Nanobody substitutions against a Sphingomonas PRC-barrel protein

The target was a PRC-barrel domain-containing protein from Sphingomonas.

Target sequence: MSFRTVMLLAAAATLSPSLGQAQETTSPTPAAVPKKGFALKDRDGKKIGTVDMVSASGVVTFIRDMRIYRVPLATVSTNGRTSTTSLSWAEIRN

Starting nanobody (VHH), numbered sequentially rather than by an antibody scheme: EVQLQASGGGFVQPGGSLRLSCAASGATSSNAAMGWFRQAPGKEREFVSAIEVGSDNIHYYADSVKGRFTISRDNSKNTVYLQMNSLRAEDTATYYCAWLQDDGGVFVPRYWGQGTQVTVSS

The predicted pose of the binder on its target:
Amino acid sequence: MSFRTVMLLAAAATLSPSLGQAQETTSPTPAAVPKKGFALKDRDGKKIGTVDMVSASGVVTFIRDMRIYRVPLATVSTNGRTSTTSLSWAEIRN
Amino acid sequence: EVQLQASGGGFVQPGGSLRLSCAASGATSSNAAMGWFRQAPGKEREFVSAIEVGSDNIHYYADSVKGRFTISRDNSKNTVYLQMNSLRAEDTATYYCAWLQDDGGVFVPRYWGQGTQVTVSS
């Protein structure tokens, strides 16, 4: 007997939820990354600045109070035109 | 301690160009940035542009000057330049060079040069 029955069952499993469940990082939608001009909020929802740049080295910058702030891109999530860092303003400004 | 010497200000017509220079000396480091700030009469001092001193040539611009101003750095001389093109009346200000030191992931202006006046008037 062909192992194709098992492969078809595995194909059904690939139609299965485990591939679907890994969609936390939905397809890399350009709107899901920070861009210049997006509002930037801290973890408490307070707007702390406006995204200035996203560097190739994985840093999101914003400029305020005559300072250049840099937060790791890995801490930043984006929804629409709003980016949110998992850091608080108190942590960032120190 | 870092000392900064700025030059290149002047009077120019709208649409004209000027180039500012800033030379740094003293106890400089590679984990820093050099930048330009400006202050018009009756207004708070504001960020204009900065460039990191390190080897990555990373640079920053305020929205109001992006596309018109270009910051550059001569690595061999610890000198930064601000090429200001398409100048407008609202660019009139005293321009200050600053040394921005890294403090916990934040570039903070620690040392300032003397201001140089830029006046854009027809």
């Amino acid at each position: 007997m062909s192992f194709r029955t098992v492969m078809l069952l595995a194909a059904a499993a690939t139609l299965s939820p485990s591939l679907g469940q890994a969609q936390e990082t939905t397809s890399p939608t350009p709107a899901a990354v920070p861009k210049k001009g997006f509002a930037l909020k801290d973890r408490d929802g307070k707007k702390i600045g406006t995204v200035d740049m996203v560097s190739a080295s994985g840093v999101v910058t914003f400029i305020r109070d005559m300072r250049i702030y840099r937060v790791p891109l890995a801490t930043v999530s984006t929804n629409g035109r709003t980016s949110t860092t998992s850091l608080s303003w108190a942590e960032i400004r120190n | 301690e870092v000392q900064l010497q700025a030059s290149g200000g002047g009077f120019v017509q709208p649409g004209g160009s000027l180039r500012l220079s800033c030379a740094a000396s003293g106890a400089t480091s590679s984990n820093a940035a050099m930048g330009w700030f400006r202050q018009a009469p009756g207004k708070e001092r504001e960020f204009v542009s900065a460039i990191e001193v390190g080897s990555d040539n990373i640079h920053y611009y305020a929205d109001s000057v992006k596309g018109r101003f270009t910051i550059s750095r001569d690595n061999s001389k610890n000198t930064v330049y601000l090429q200001m093109n398409s100048l407008r009346a609202e660019d009139t200000a005293t321009y200050y060079c600053a040394w921005l030191q890294d403090d916990g992931g934040v570039f903070v202006p620690r040392y300032w040069g003397q201001g140089t006046q830029v006046t854009v008037s027809s």

All structures and binding effects were predicted by computation, and none was measured in an experiment.

1. The first mutant combined A50G and I58L in the binder's CDR2 with P109R in CDR3. In the starting design, A50 grazed target I68, I58 rested on target M53, and P109 lay against target M66. Predicted binding was much weaker, and the starting design remained the current lead. The mutant had no reliably modelled position on the target, so its contacts could not be read, and the loss could not be assigned to any one substitution.

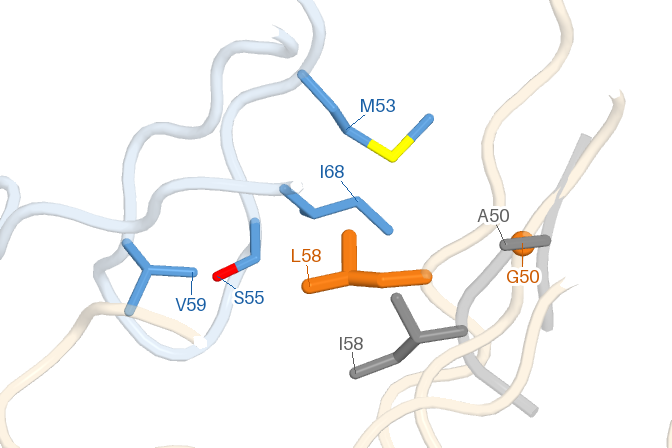
I58L and A50G are shown near target M53, S55, V59 and I68, with old side chains in gray, new ones in orange and target residues in blue. Each close-up shows one of several predicted models, with close polar atoms joined by dashes; the text counts only contacts that most of the models share.

2. A50L, made alone, put a longer aliphatic side chain where the binder's alanine had just reached target I68. This mutant was predicted to bind far worse and was dropped. Again no dependable complex emerged. One possible reading was that the space beside I68 was too tight for leucine.

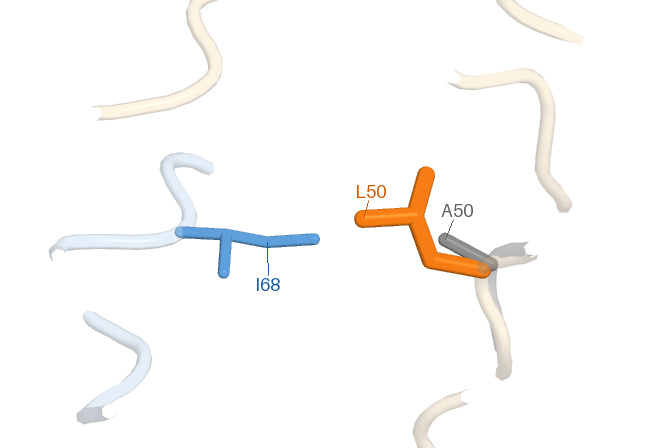
A50L is shown beside target I68, with the mutant overlaid on the earlier design's pose.

3. V106P changed a CDR3 valine that lay against target R67 and Y69. Predicted binding was weaker, so valine stayed. Proline touched the same target residues, and binder W112 gained a contact with target M66, so the contacts did not explain the loss. Proline restricts the backbone and lacks an amide hydrogen, which may have suited this stretch alongside a target strand poorly.

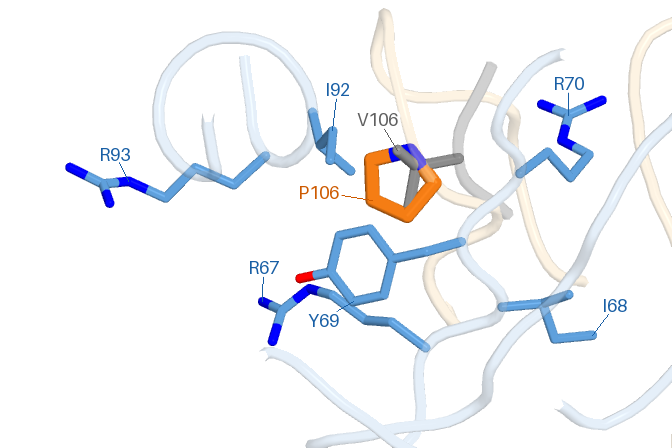
V106P is shown with target R67, I68, Y69, R70, I92 and R93.

4. F107W enlarged a CDR3 aromatic residue whose backbone hydrogen-bonded to that of target I68, and which nestled against target I68 and R70. The mutant was predicted to bind better and became the current lead. Tryptophan kept the same interactions, while binder L100 lost contact with target I68 and binder P109 with target M66. The contacts offered no clear reason for the gain, although the loop appeared to have settled differently.

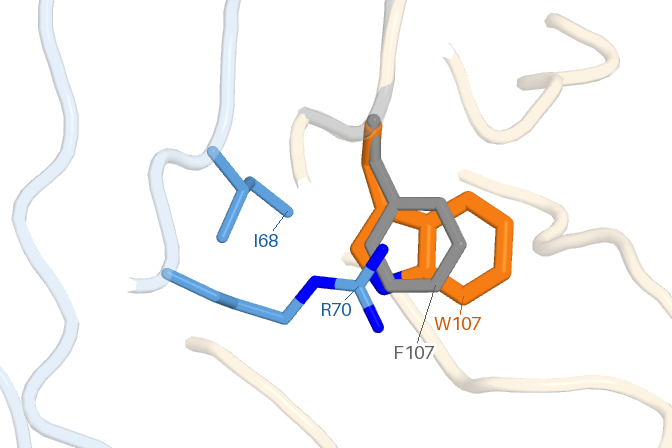
F107W is shown against target I68 and R70.

5. G105Y added a side chain to a CDR3 position that had engaged target R70 only through backbone hydrogen bonds. Predicted binding was stronger, and G105Y joined F107W in the current lead. Tyrosine preserved the backbone pairing with R70 and reached a patch formed by target P72, L87, E91 and I92. The backbones of binder G104 and V106 also gained hydrogen bonds to R70, while binder D63 came near the like-charged target D52. The likely benefit was that the ring covered a largely nonpolar surface beyond glycine's reach.

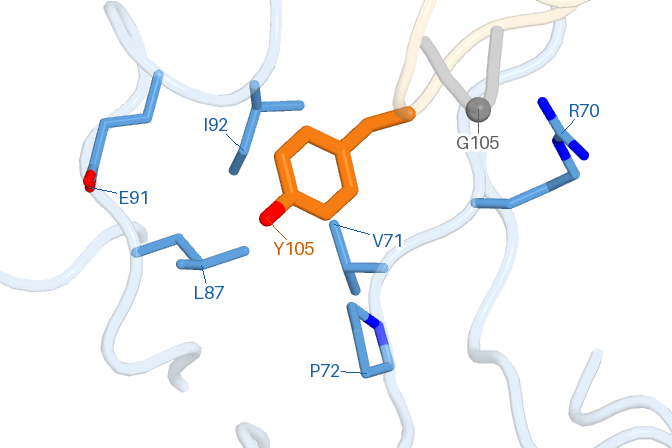
G105Y is shown with target R70, V71, P72, L87, E91 and I92.

6. A50P, I58V and D102E were made together. In the current lead, binder A50 grazed target I68, I58 only brushed target M53 and S57, and D102 formed a salt bridge with target R70. The combination was predicted to bind far worse and was not kept. P50 now sat against I68 and V58 against M53, but E102 made no lasting contact with the target. R70 formed a salt bridge with binder E52 instead and lost its hydrogen bonds to the backbones of binder G104 and V106. Either this rearrangement or strain from the proline could have been responsible, and their effects could not be separated.

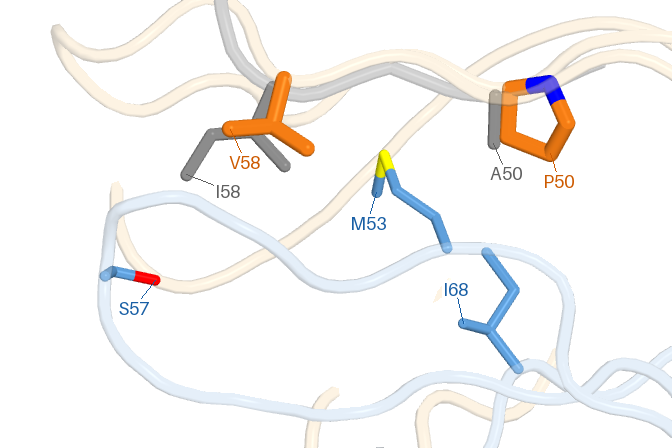
I58V and A50P are shown near target M53, S57 and I68.

7. Y105E placed an acid where the binder's tyrosine had covered target P72, L87, E91 and I92. Predicted binding became much weaker, and tyrosine was retained. Glutamate kept the backbone pairing with target R70 and added a salt bridge to it, but left the patch uncovered. The hydrogen bonds from binder G104 and V106 to R70 also disappeared. An extra charge pair apparently could not make up for these losses, which supported the idea that the ring's packing mattered.

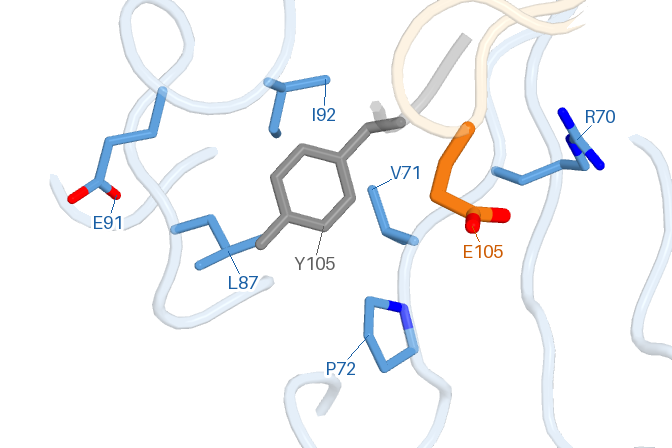
Y105E is shown with target R70, V71, P72, L87, E91 and I92.

8. E52V replaced a CDR2 glutamate that had only marginal contact with target R70. The mutant was predicted to bind far worse, leaving the current lead unchanged. Valine had no persistent contact with the target, and so small a change in contacts did not account for so large an effect. The glutamate may have offered a favorable negative charge near R70 or helped to hold the binder's loops in shape.

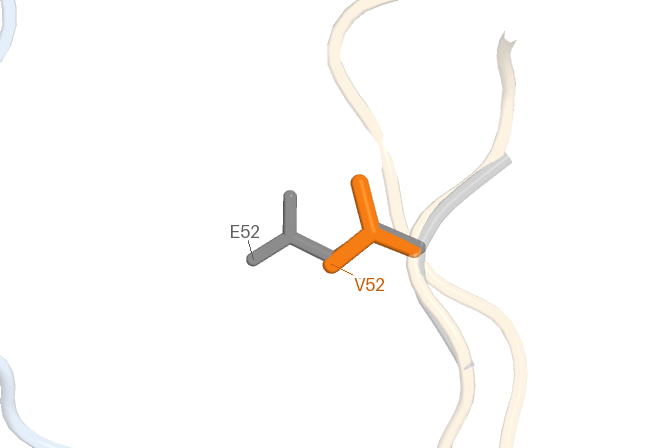
E52V is shown with the earlier binder overlaid on the new pose and no target residue near enough to draw.

9. A50V put a compact, branched side chain in place of the binder alanine at the edge of target I68. Predicted binding was essentially unchanged, and the current lead kept alanine. Valine made fuller contact with I68, without any evident benefit. Set beside the leucine mutant, this suggested that position 50 had room for a modest increase in size but not for a longer side chain.

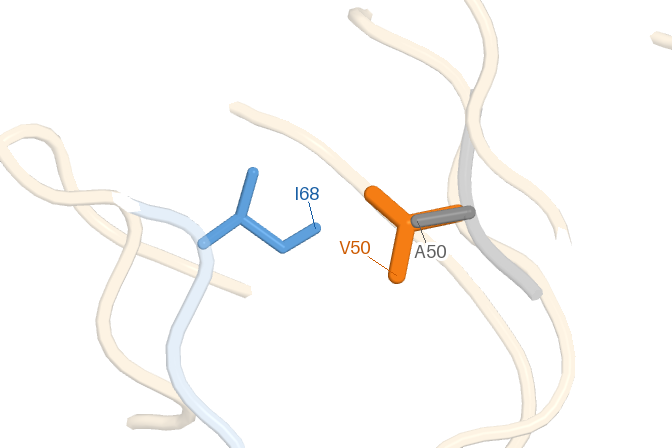
A50V is shown beside target I68.

10. W107L exchanged the binder's indole ring, which lay on target I68 and R70, for an aliphatic side chain. The mutant was predicted to bind about as well as the current lead and was not adopted. Leucine maintained the packing and the backbone hydrogen bond with I68. Binder E52 gained a salt bridge to R70, while binder V106 lost its hydrogen bond to that residue. A large aromatic ring therefore seemed dispensable, provided the side chain still covered this surface.

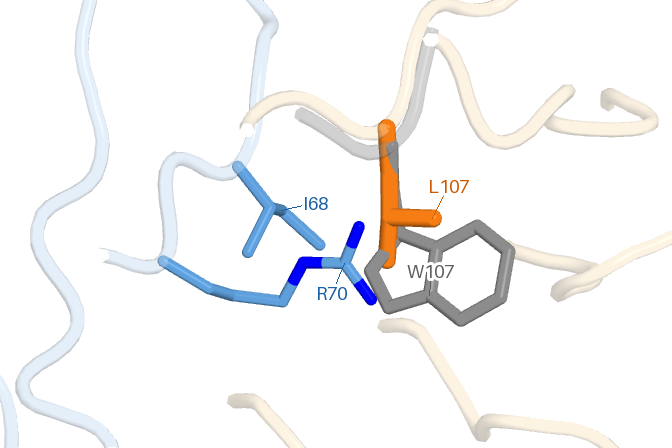
W107L is shown against target I68 and R70.

11. D56K, D103R and W107Y were introduced together. Binder D56 had no stable target contact, D103 brushed target N94, and W107 lay on target I68 and R70. Predicted binding was stronger, and all three substitutions passed into the current lead. Y107 kept the packing and backbone pairing and added a hydrogen bond to R70. Binder L100 and P109 regained their contacts with target I68 and M66, respectively, while binder V106 lost its hydrogen bond to R70. K56 found no steady partner, and R103 still only brushed N94. A better-seated CDR3 or the shift toward positive charge might have helped, but no single substitution could be credited.

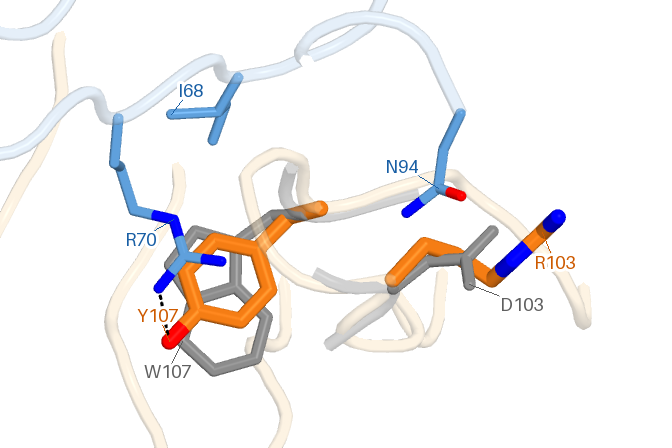
W107Y and D103R are shown with target I68, R70 and N94.

12. Y107F removed the hydroxyl from the binder tyrosine that rested on target I68 and R70 and hydrogen-bonded to R70. Predicted binding stayed about the same, and tyrosine remained in the current lead. Phenylalanine lost that hydrogen bond but kept the packing and backbone pairing, so the hydroxyl probably contributed little. Because phenylalanine had earlier trailed tryptophan, the result also suggested that the preference here depended on the surrounding sequence, or that the charge substitutions had contributed to the preceding gain.

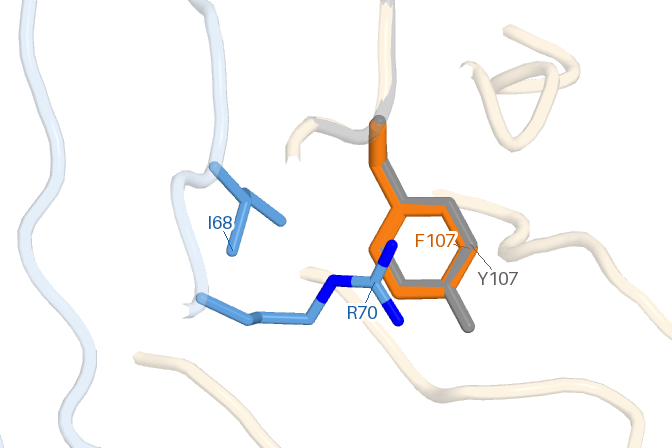
Y107F is shown against target I68 and R70.

13. K56Y replaced a CDR2 lysine that had no consistent contact with the target. The mutant was predicted to bind about equally well, so lysine stayed. Tyrosine reached target A56 and S57, but touching these small residues at the rim apparently added little. The positive charge at binder position 56 did not seem essential either.

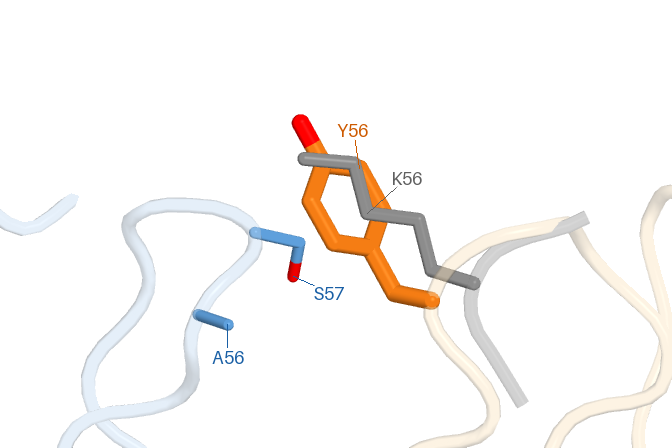
Binder K56Y is shown near target A56 and S57.

14. D102P, V108L and P109F altered CDR3 together. Binder D102 had formed a salt bridge with target R70, V108 had leaned on target R67, and P109 on target M66. Predicted binding was weaker, and none of the substitutions was carried forward. L108 and F109 kept their predecessors' partners, but P102 scarcely reached R70. Binder G104 lost its hydrogen bond to R70 and binder L100 its contact with target I68, although binder Y105 now also lay against R70. Loss of the salt bridge was a plausible cause, as in mutant 6, but adding one proline and removing another could also have reshaped the loop.

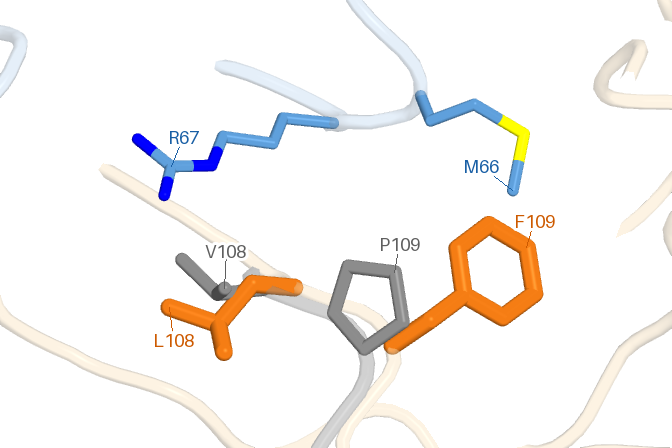
P109F and V108L are shown with target M66 and R67.

15. Y107T put a small polar residue in place of the binder ring that covered target I68 and R70. This mutant was predicted to bind far worse and was set aside. Threonine retained the backbone pairing with I68 and a hydrogen bond to R70, yet no longer packed against either. Binder L100, G104 and P109 also lost their respective contacts with target I68, R70 and M66. Since phenylalanine, tryptophan, leucine and tyrosine had all been tolerated, position 107 most likely needed nonpolar bulk, which hydrogen bonding could not replace.

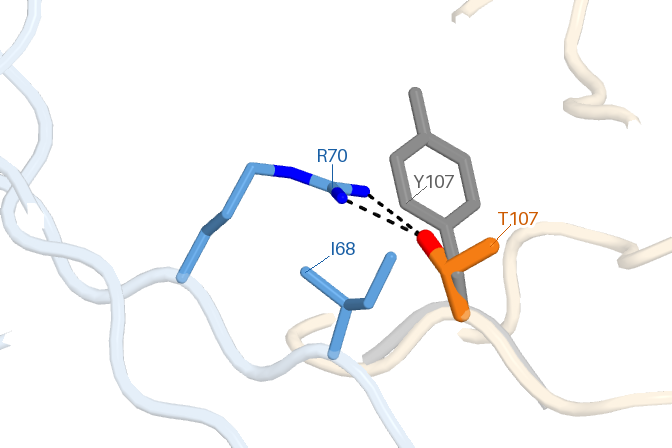
Y107T is shown with target I68 and R70.

16. A50R introduced a long, charged side chain where the binder's alanine had lightly touched target I68. Predicted binding was much weaker, and alanine was kept. Arginine itself lay against I68, but binder Y60, L100 and Y107 all lost their packing on that residue. It probably crowded out the nonpolar cluster around I68, consistent with a position that accepted valine but not leucine.

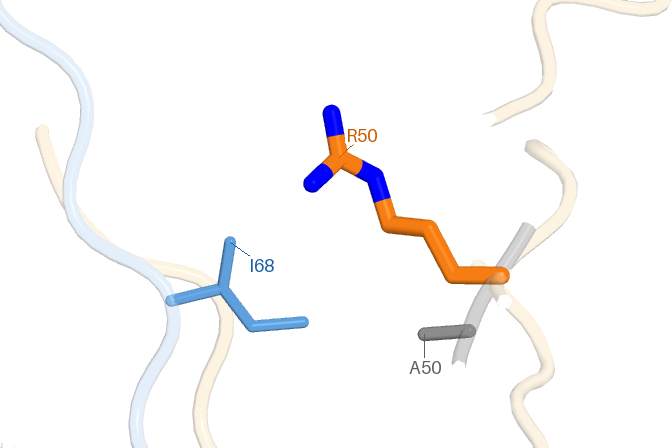
A50R is shown beside target I68.

The best design overall was mutant 11, which differed from the starting nanobody by D56K, D103R, G105Y and F107Y. It was predicted to bind far better than the start, and its interface was modelled with confidence.

Final sequence: EVQLQASGGGFVQPGGSLRLSCAASGATSSNAAMGWFRQAPGKEREFVSAIEVGSKNIHYYADSVKGRFTISRDNSKNTVYLQMNSLRAEDTATYYCAWLQDRGYVYVPRYWGQGTQVTVSS

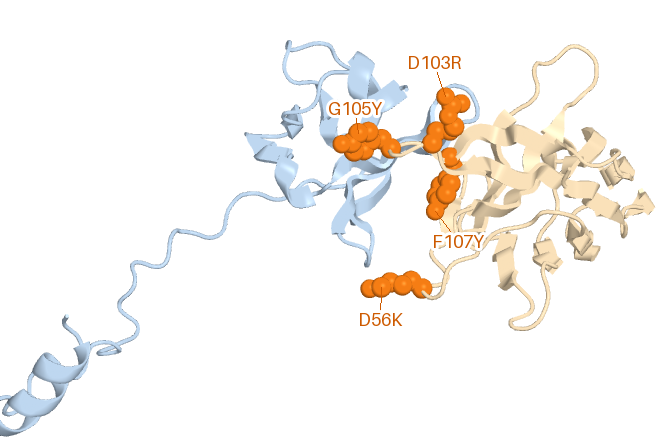
The whole final complex is shown with the target in pale blue, the binder in pale orange and the side chains that differ from the start as orange spheres.

The predictions favored a binder whose CDR3 ran along the target strand from R67 to R70, with binder positions 105 and 107 pairing backbone to backbone with target R70 and I68. At 105 they favored tyrosine, which covered target P72, L87, E91 and I92. At 107 they favored a sizeable hydrophobic side chain, aromatic or leucine, over target I68 and R70. They also supported keeping the binder's acids near R70, namely E52 and probably D102, although the latter was only changed in combinations.

Around target I68, the predictions favored alanine or valine at binder position 50, leaving room for binder Y60, L100 and Y107. The framework completed the modelled interface, with binder F37 and R45 on target M66, binder F47 on target I63 and I68, binder Y60 also on target M53 and T61, and binder D63 paired with target K36. None of these framework positions was varied.

The changes to avoid in the binder, according to the predictions, were long side chains at 50, valine at 52, glutamate at 105, proline at 106 and a small polar residue such as threonine at 107. At 105 and 107, neither a salt bridge nor a hydrogen bond to target R70 preserved predicted binding once the nonpolar packing was gone.